Designing a minibinder against an arthropod sulfhydryl oxidase

The target is a sulfhydryl oxidase from Arthropoda, with this sequence: MPLNIKQFYDSNTHSDNDYPGSRRASSTPEEKPCRACSDFKSWSAASNSIFHPLFQDESKKKEVECPLNKSELGNQTWGFLHTMAAYFPDKPSTDDQRDMAQFLRLFSKFYPCPTCARDFTKLIEKEPPRTSSQTELKHWLCWAHNQVNKKLGKPKFDCSKLDERWKYGWKDGSCDV

The minibinder starts as: MKEKLPSEEFYALLDRLYAKYMNNEEGDDPESFRAVSDLVESLMDIYEAGAMDAEEMRELIESLL

Co-folded model of the target and the binder:
Amino acid sequence: MPLNIKQFYDSNTHSDNDYPGSRRASSTPEEKPCRACSDFKSWSAASNSIFHPLFQDESKKKEVECPLNKSELGNQTWGFLHTMAAYFPDKPSTDDQRDMAQFLRLFSKFYPCPTCARDFTKLIEKEPPRTSSQTELKHWLCWAHNQVNKKLGKPKFDCSKLDERWKYGWKDGSCDV
Amino acid sequence: MKEKLPSEEFYALLDRLYAKYMNNEEGDDPESFRAVSDLVESLMDIYEAGAMDAEEMRELIESLL
Repeated sequence: MPLNIKQFYDSNTHSDNDYPGSRRASSTPEEKPCRACSDFKSWSAASNSIFHPLFQDESKKKEVECPLNKSELGNQTWGFLHTMAAYFPDKPSTDDQRDMAQFLRLFSKFYPCPTCARDFTKLIEKEPPRTSSQTELKHWLCWAHNQVNKKLGKPKFDCSKLDERWKYGWKDGSCDV
Repeated sequence: MKEKLPSEEFYALLDRLYAKYMNNEEGDDPESFRAVSDLVESLMDIYEAGAMDAEEMRELIESLL
């Protein structure tokens, strides 16, 4: 059976630095803005406009890879979590069950948006992750995601479509290459 | 001697059961999610134990849909 490329432990460049989302308190009088905590899309542009008089940078910003803002980080995080759940074992070992539940708790603790982290921790406390099967985990995650969507005023995702959205692609073939 | 449901069909029925509870009500209610999840866990235990043949299991789950 071919290896699932999305489960491959990719060598993305994030691992070259200290782990992001450290629990270190912000206690200094001069704080750096938390990009992962806001949806301020013009962060990089605002920085350029203050110290760069040229206007030609706008077209280059579309091709530049920048730090994620709150919304971008959230979207990628859900993509990771849903994909992980979609490939969780159908019949996980007792150790896998315990480790997945612990992973989600620790993930919530180290998530770099404090209000987001607190909200996700509250969801876990209200309904602990169901890790005794892939089926339970993926539906628990869908439920948790829809709790967040409701709070954000976003449309509810149909949890009957999880495998199409996160594992196999839509049945109409639009995800085919 | 009757066989249990094929695994793919069993899990497809469980997905439908979750969808019923998650889509038909305000599926935001944590007690409703807990109830369906506890039911699903029980059904998986019965399935893995081989305690029901395919017709019995199909009829049971369809009666809950």

All structures and binding effects here are model predictions, and experiments might show something different.

Step 1 is Y18N, in the binder's first helix, where the tyrosine rests against the target's T135 and H139. The variant ranks far worse than the starting design, which remains the running best. It cannot be placed reliably on the target, so there are no new contacts to read. Asparagine is probably too small and polar to cover the surface that the aromatic ring covers.

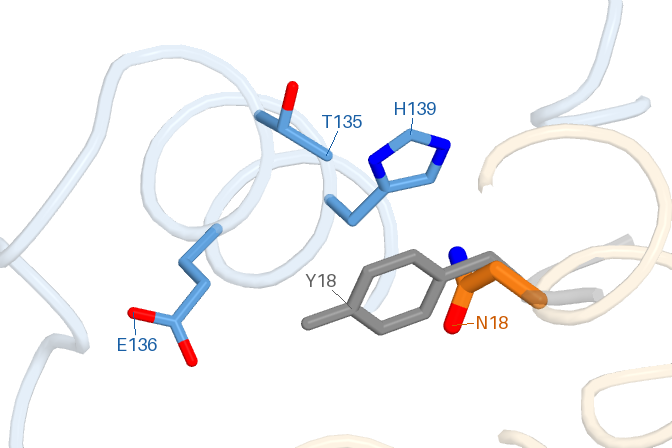
Y18N laid onto the earlier design's pose, with the old side chain in gray, the new one in orange, and target residues T135, E136 and H139 in blue. Each close-up shows one of several predicted models, with close polar atoms joined by dashes; the text counts only contacts that most of the models share.

Step 2, D38L, replaces an aspartate in the second helix that forms a salt bridge with the target's R130. This ranks far worse than the running best and is dropped. The binder's position becomes uncertain. Leucine has no charge to pair with arginine, so losing the bridge is a plausible cause.

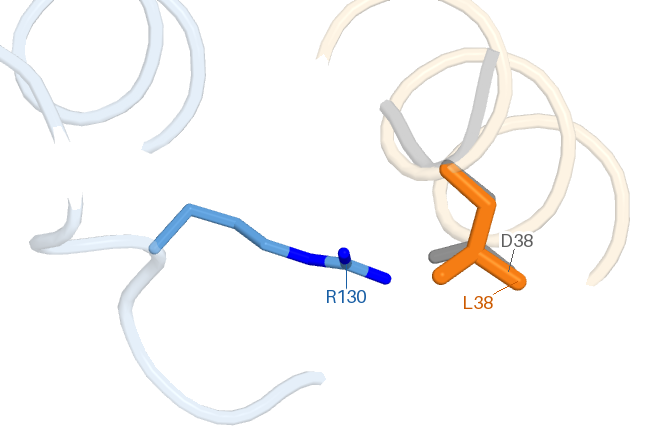
D38L overlaid on the earlier design's pose, beside target residue R130.

Step 3 returns to the tyrosine that lies against the target's T135 and H139, this time with Y18K. The result ranks far worse, and the tyrosine stays. Again no dependable binding arrangement emerges. Since neither a short polar side chain nor a long charged one can stand in, the site seems to favor a broad, flat ring.

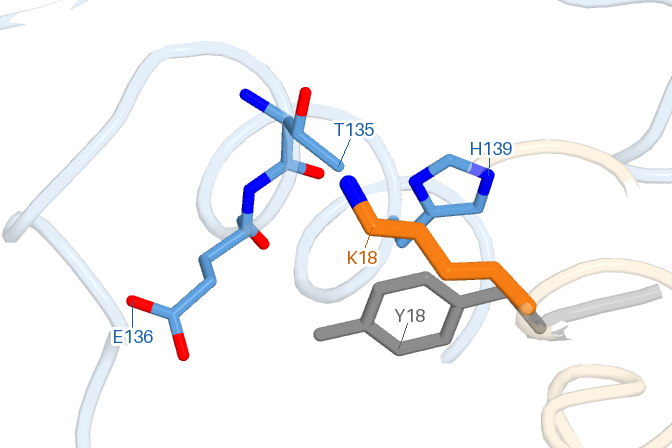
Y18K laid onto the earlier design's pose, with target residues T135, E136 and H139.

Step 4 is F33V, in the second helix, where the phenylalanine nestles against the target's H139, W140 and W143. The variant ranks worse and is set aside. Its placement on the target is unreliable. Valine is still hydrophobic, but it probably lacks the reach and flat face needed to meet this cluster of aromatic rings.

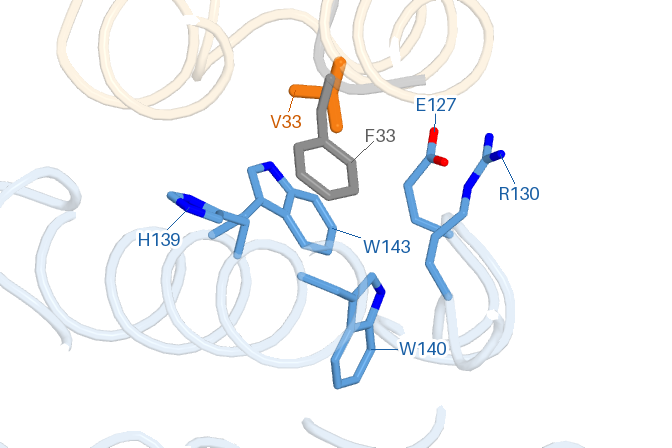
F33V among target residues E127, R130, H139, W140 and W143.

Step 5, M44E, changes a methionine farther along the second helix that touches the target's S133 and E136. It ranks better and becomes the running best. The glutamate makes a hydrogen bond to S133, although it also brings negative charge near E136. Elsewhere, the binder's A19, M22 and D28 lose their packing against the target's S160, W143 and K150, respectively. A polar partner for the serine may be worth more than those losses and the charge repulsion.

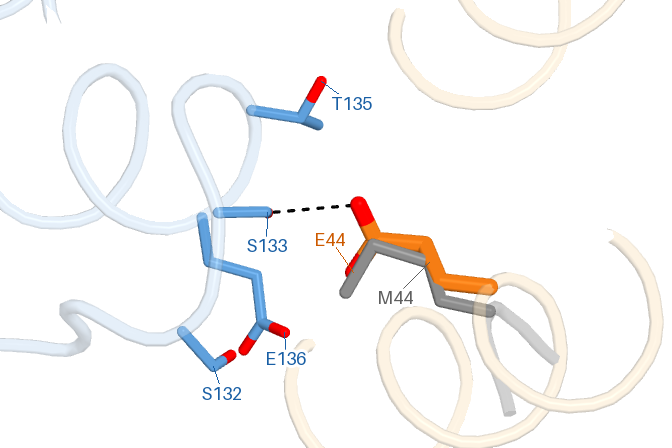
M44E with target residues S132, S133, T135 and E136.

Step 6 is E48Y, in the second helix, where the glutamate lies along the target's K91 and forms a salt bridge with it. Against the running best, which now carries M44E, it ranks far worse and is not kept. The variant has no well-defined place on the target. In this particular sequence the charge pair may help to position the binder, but there are no new contacts to test that idea against.

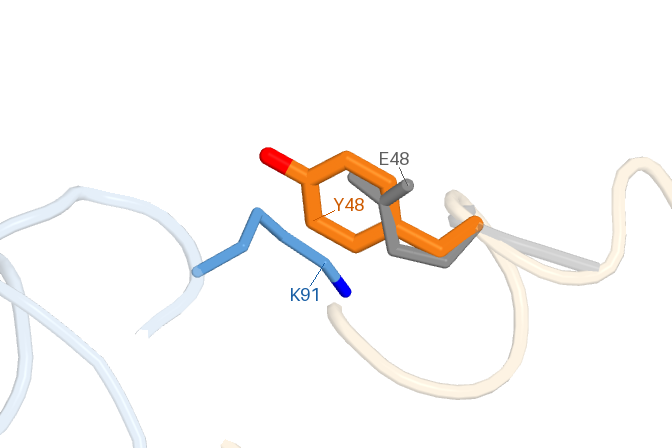
E48Y overlaid on the earlier design's pose, next to target residue K91.

Step 7, S7K, alters a serine in the first helix that has no consistent contact with the target. The design ranks better, so S7K joins M44E in the running best. The lysine only grazes the target's D90. Attraction between opposite charges could help even without close contact, though so faint an interaction does not fully explain the gain.

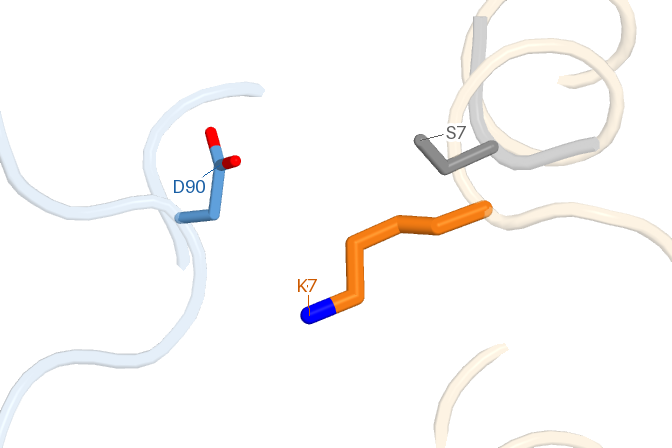
S7K and target residue D90.

Step 8 is D15Q. This aspartate in the first helix forms a salt bridge with the target's K138 and a hydrogen bond with H139, while sitting near the negatively charged D163. The substitution ranks far worse, and the aspartate is retained. Glutamine instead leans on the target's S160 and hydrogen bonds to its backbone, and the binder's M22 regains contact with the target's W143. The links to K138 and H139 appear to matter more than these new contacts or any relief from repulsion.

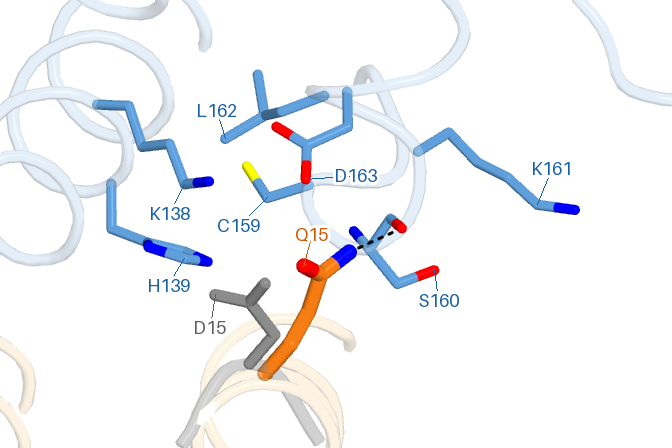
D15Q with target residues K138, H139 and C159 through D163.

Step 9 applies E48Y to the running best that now includes S7K. As before, the glutamate lies against the target's K91 and pairs with its charge. This time the variant ranks better, and E48Y is carried forward. The tyrosine rests against K91, as a ring can against the hydrocarbon part of a lysine. The binder's Y11 gains contact with the target's D90, and its E41 gains a hydrogen bond to the target's S132 and packing against E136. Hydrogen bonds from the binder's Y18 and E41 to E136 are lost.

Only S7K distinguishes this variant from the one in step 6. Perhaps a lysine near the target's D90 steadies this edge of the interface enough to make the bridge to neighboring K91 dispensable. The value of a substitution can depend on the sequence that receives it.

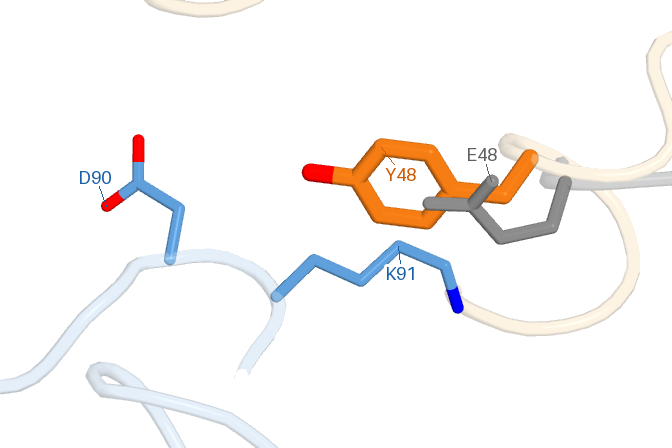
E48Y with target residues D90 and K91.

Step 10, Y11K, replaces a tyrosine in the first helix that touches the target's D90 and T135. It ranks about the same, leaving the running best unchanged. The lysine keeps contact with D90, adds a salt bridge to it and hydrogen bonds to the target's Q134, but comes near the target's positively charged K167. The binder's Y18 exchanges its contact with T135 for a hydrogen bond to the target's E136, and the binder's S37 gains hydrogen bonds to the target's R130 and E136. The polar gains may simply be offset by repulsion and lost packing.

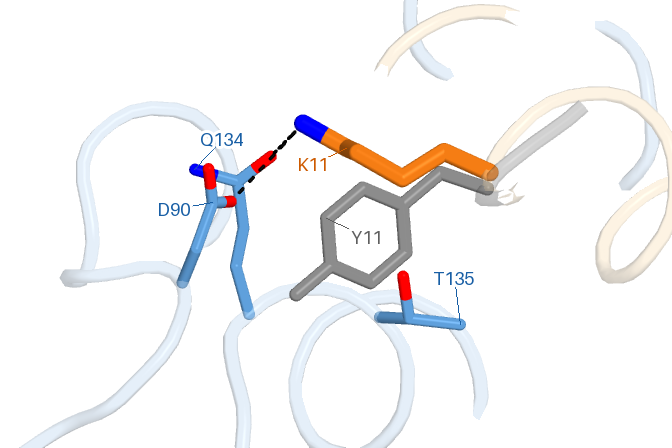
Y11K with target residues D90, Q134 and T135.

Step 11 is D15L, at the aspartate that pairs with the target's K138 and hydrogen bonds to H139. It ranks far worse and is discarded. No trustworthy placement is found for the binder. Glutamine and leucine differ greatly in polarity, yet both lack the negative charge, which suggests that the carboxylate is what this position needs.

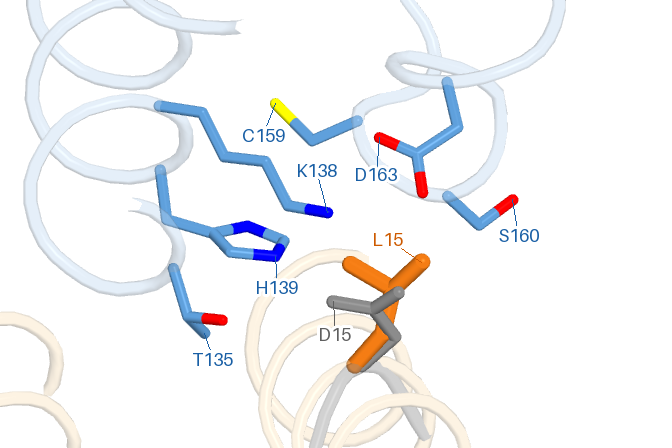
D15L laid onto the earlier design's pose, with target residues including K138, H139, S160 and D163.

Step 12, N24D, falls in the loop between the first two helices, where the asparagine has a backbone hydrogen bond with the target's K156. The ranking is essentially unchanged, and the asparagine stays. Aspartate makes only marginal contact with K156 and forms no salt bridge, so this position probably contributes little with either residue.

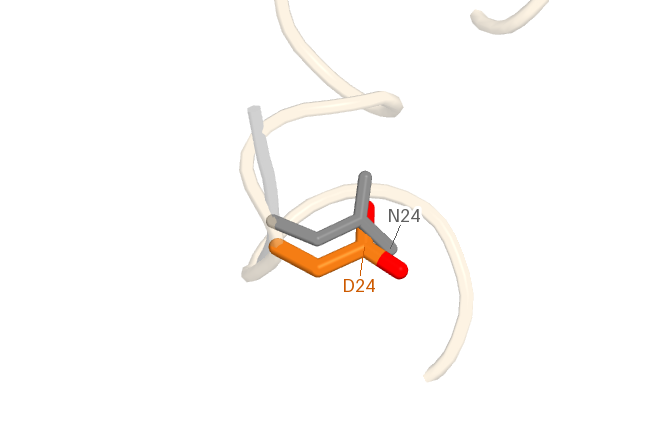
N24D, with no target residue close enough to be drawn.

Step 13 combines Y11L + L14I + F33V. The binder's Y11 touches the target's D90 and T135, its L14 just brushes T135, and its F33 now contacts the target's E127, R130, H139, W140 and W143. The combination ranks far worse, and none of it is kept. The bound arrangement is too uncertain to interpret. F33V is a reasonable suspect because it ranks worse alone in step 4, but that is a different background, and the other substitutions may add to the damage.

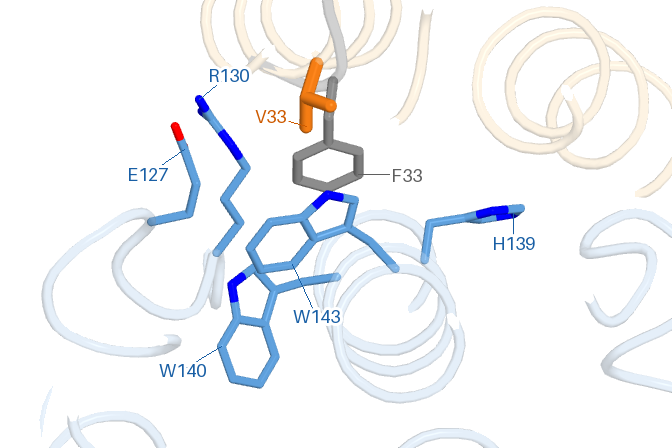
F33V with target residues E127, R130, H139, W140 and W143.

Step 14 is G27W + P30L + R34N. The binder's loop residue G27 skims the target's W143, P30 in the second helix sits against that same tryptophan, and R34 lies against the target's E127 in a salt bridge. This set ranks far worse, so the running best stands. The new tryptophan finds no lasting partner, the leucine touches the target's K126, E127 and W143, and the asparagine hydrogen bonds to the target's R130.

The binder's Y18 and E41 regain hydrogen bonds to the target's E136, but its loop loses the backbone hydrogen bonds to the target's W143, Q147 and K156. Replacing glycine and proline may reshape the loop, and the missing salt bridge may also count. The step cannot separate these effects.

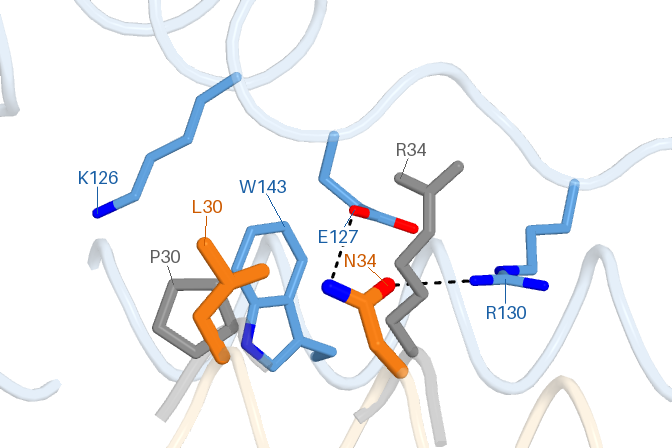
P30L and R34N with target residues K126, E127, R130 and W143.

Step 15 is D28V + D38E + E44K. The binder's D28 has backbone hydrogen bonds with the target's W143 and Q147 and salt bridges with K150 and K156. Its D38 pairs with the target's R130, and its E44 hydrogen bonds to the target's S133. The variant ranks far worse and is dropped. Valine preserves the backbone bonds but loses the bridges, the glutamate at 38 has no stable contact, and the lysine still bonds to S133. The binder's E41 also loses its bridge to R130, and its Y11 leaves the target's D90. The broad loss of charge pairing is a likely cause, though no single substitution can be blamed.

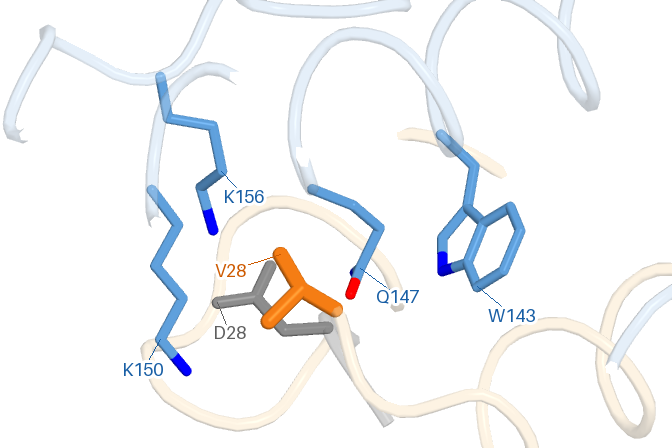
D28V with target residues W143, Q147, K150 and K156.

Step 16 is Y11K + P30A + E41R. The binder's Y11 touches the target's D90 and T135, and its P30 sits on the target's W143. Its E41 pairs with the target's R130, hydrogen bonds to S132 and lies against the like-charged E136. The combination ranks better and becomes the running best. The lysine forms a salt bridge with D90 and a hydrogen bond with the target's Q134, and the alanine keeps contact with W143. The arginine gives up the R130 bridge but still bonds to S132 and rests against S132 and E136. The binder's N24 and D28 lose their links to the target's K156.

Removing the repulsion with E136 may help. Y11K alone makes no clear difference in step 10, so the gain probably involves P30A, E41R or the substitutions acting together.

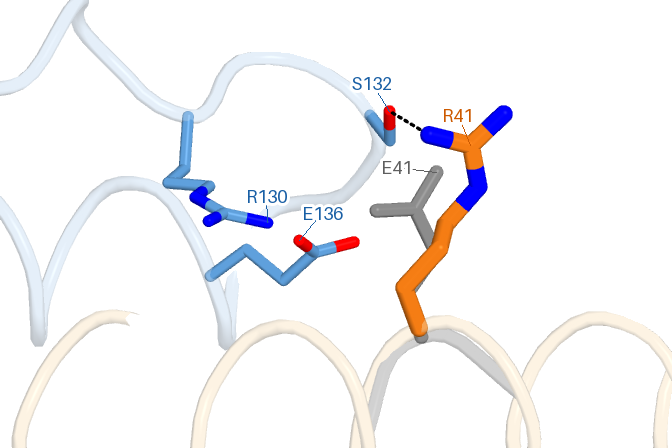
E41R with target residues R130, S132 and E136.

The best design overall carries S7K + Y11K + P30A + E41R + M44E + E48Y and ranks far better than the start, with a confidently predicted interface. Its sequence is: MKEKLPKEEFKALLDRLYAKYMNNEEGDDAESFRAVSDLVRSLEDIYYAGAMDAEEMRELIESLL

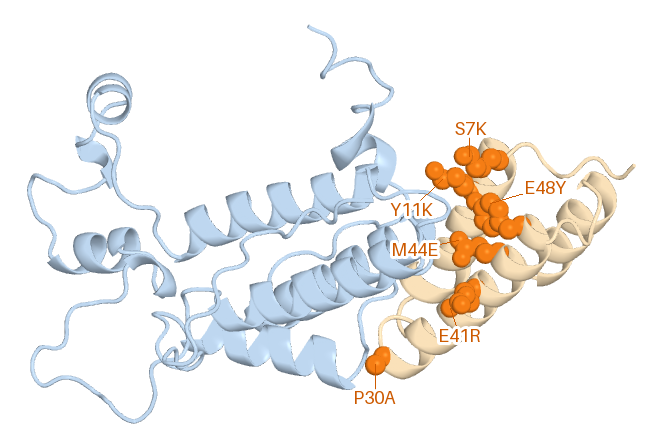
The whole final complex, with the target in pale blue, the binder in pale orange, and side chains that differ from the start as orange spheres.

The predictions favor a binder with an aromatic center: Y18 against the target's H139, and F33 against the target's H139, W140 and W143. Around it they favor acidic side chains facing the target's basic ones, most clearly the binder's D15 with K138 and D38 with R130. The binder's D28, which pairs with the target's K150 and makes backbone hydrogen bonds, and its R34, which pairs with the target's E127, also look worth keeping, although they are changed only in combinations.

At the edges, the predictions favor lysine at binder position 7 near the target's D90, accept another at 11, and prefer glutamate to methionine at 44, beside the target's S133. Tyrosine at 48 suits the target's K91 only with the binder's K7 present, while alanine at 30 and arginine at 41 are supported only together with K11. The changes to avoid, by these predictions, are replacing the rings at 18 and 33 with smaller or non-aromatic side chains, removing the negative charge at 15 or 38, and probably disturbing the loop's backbone hydrogen bonds to the target's W143 and Q147.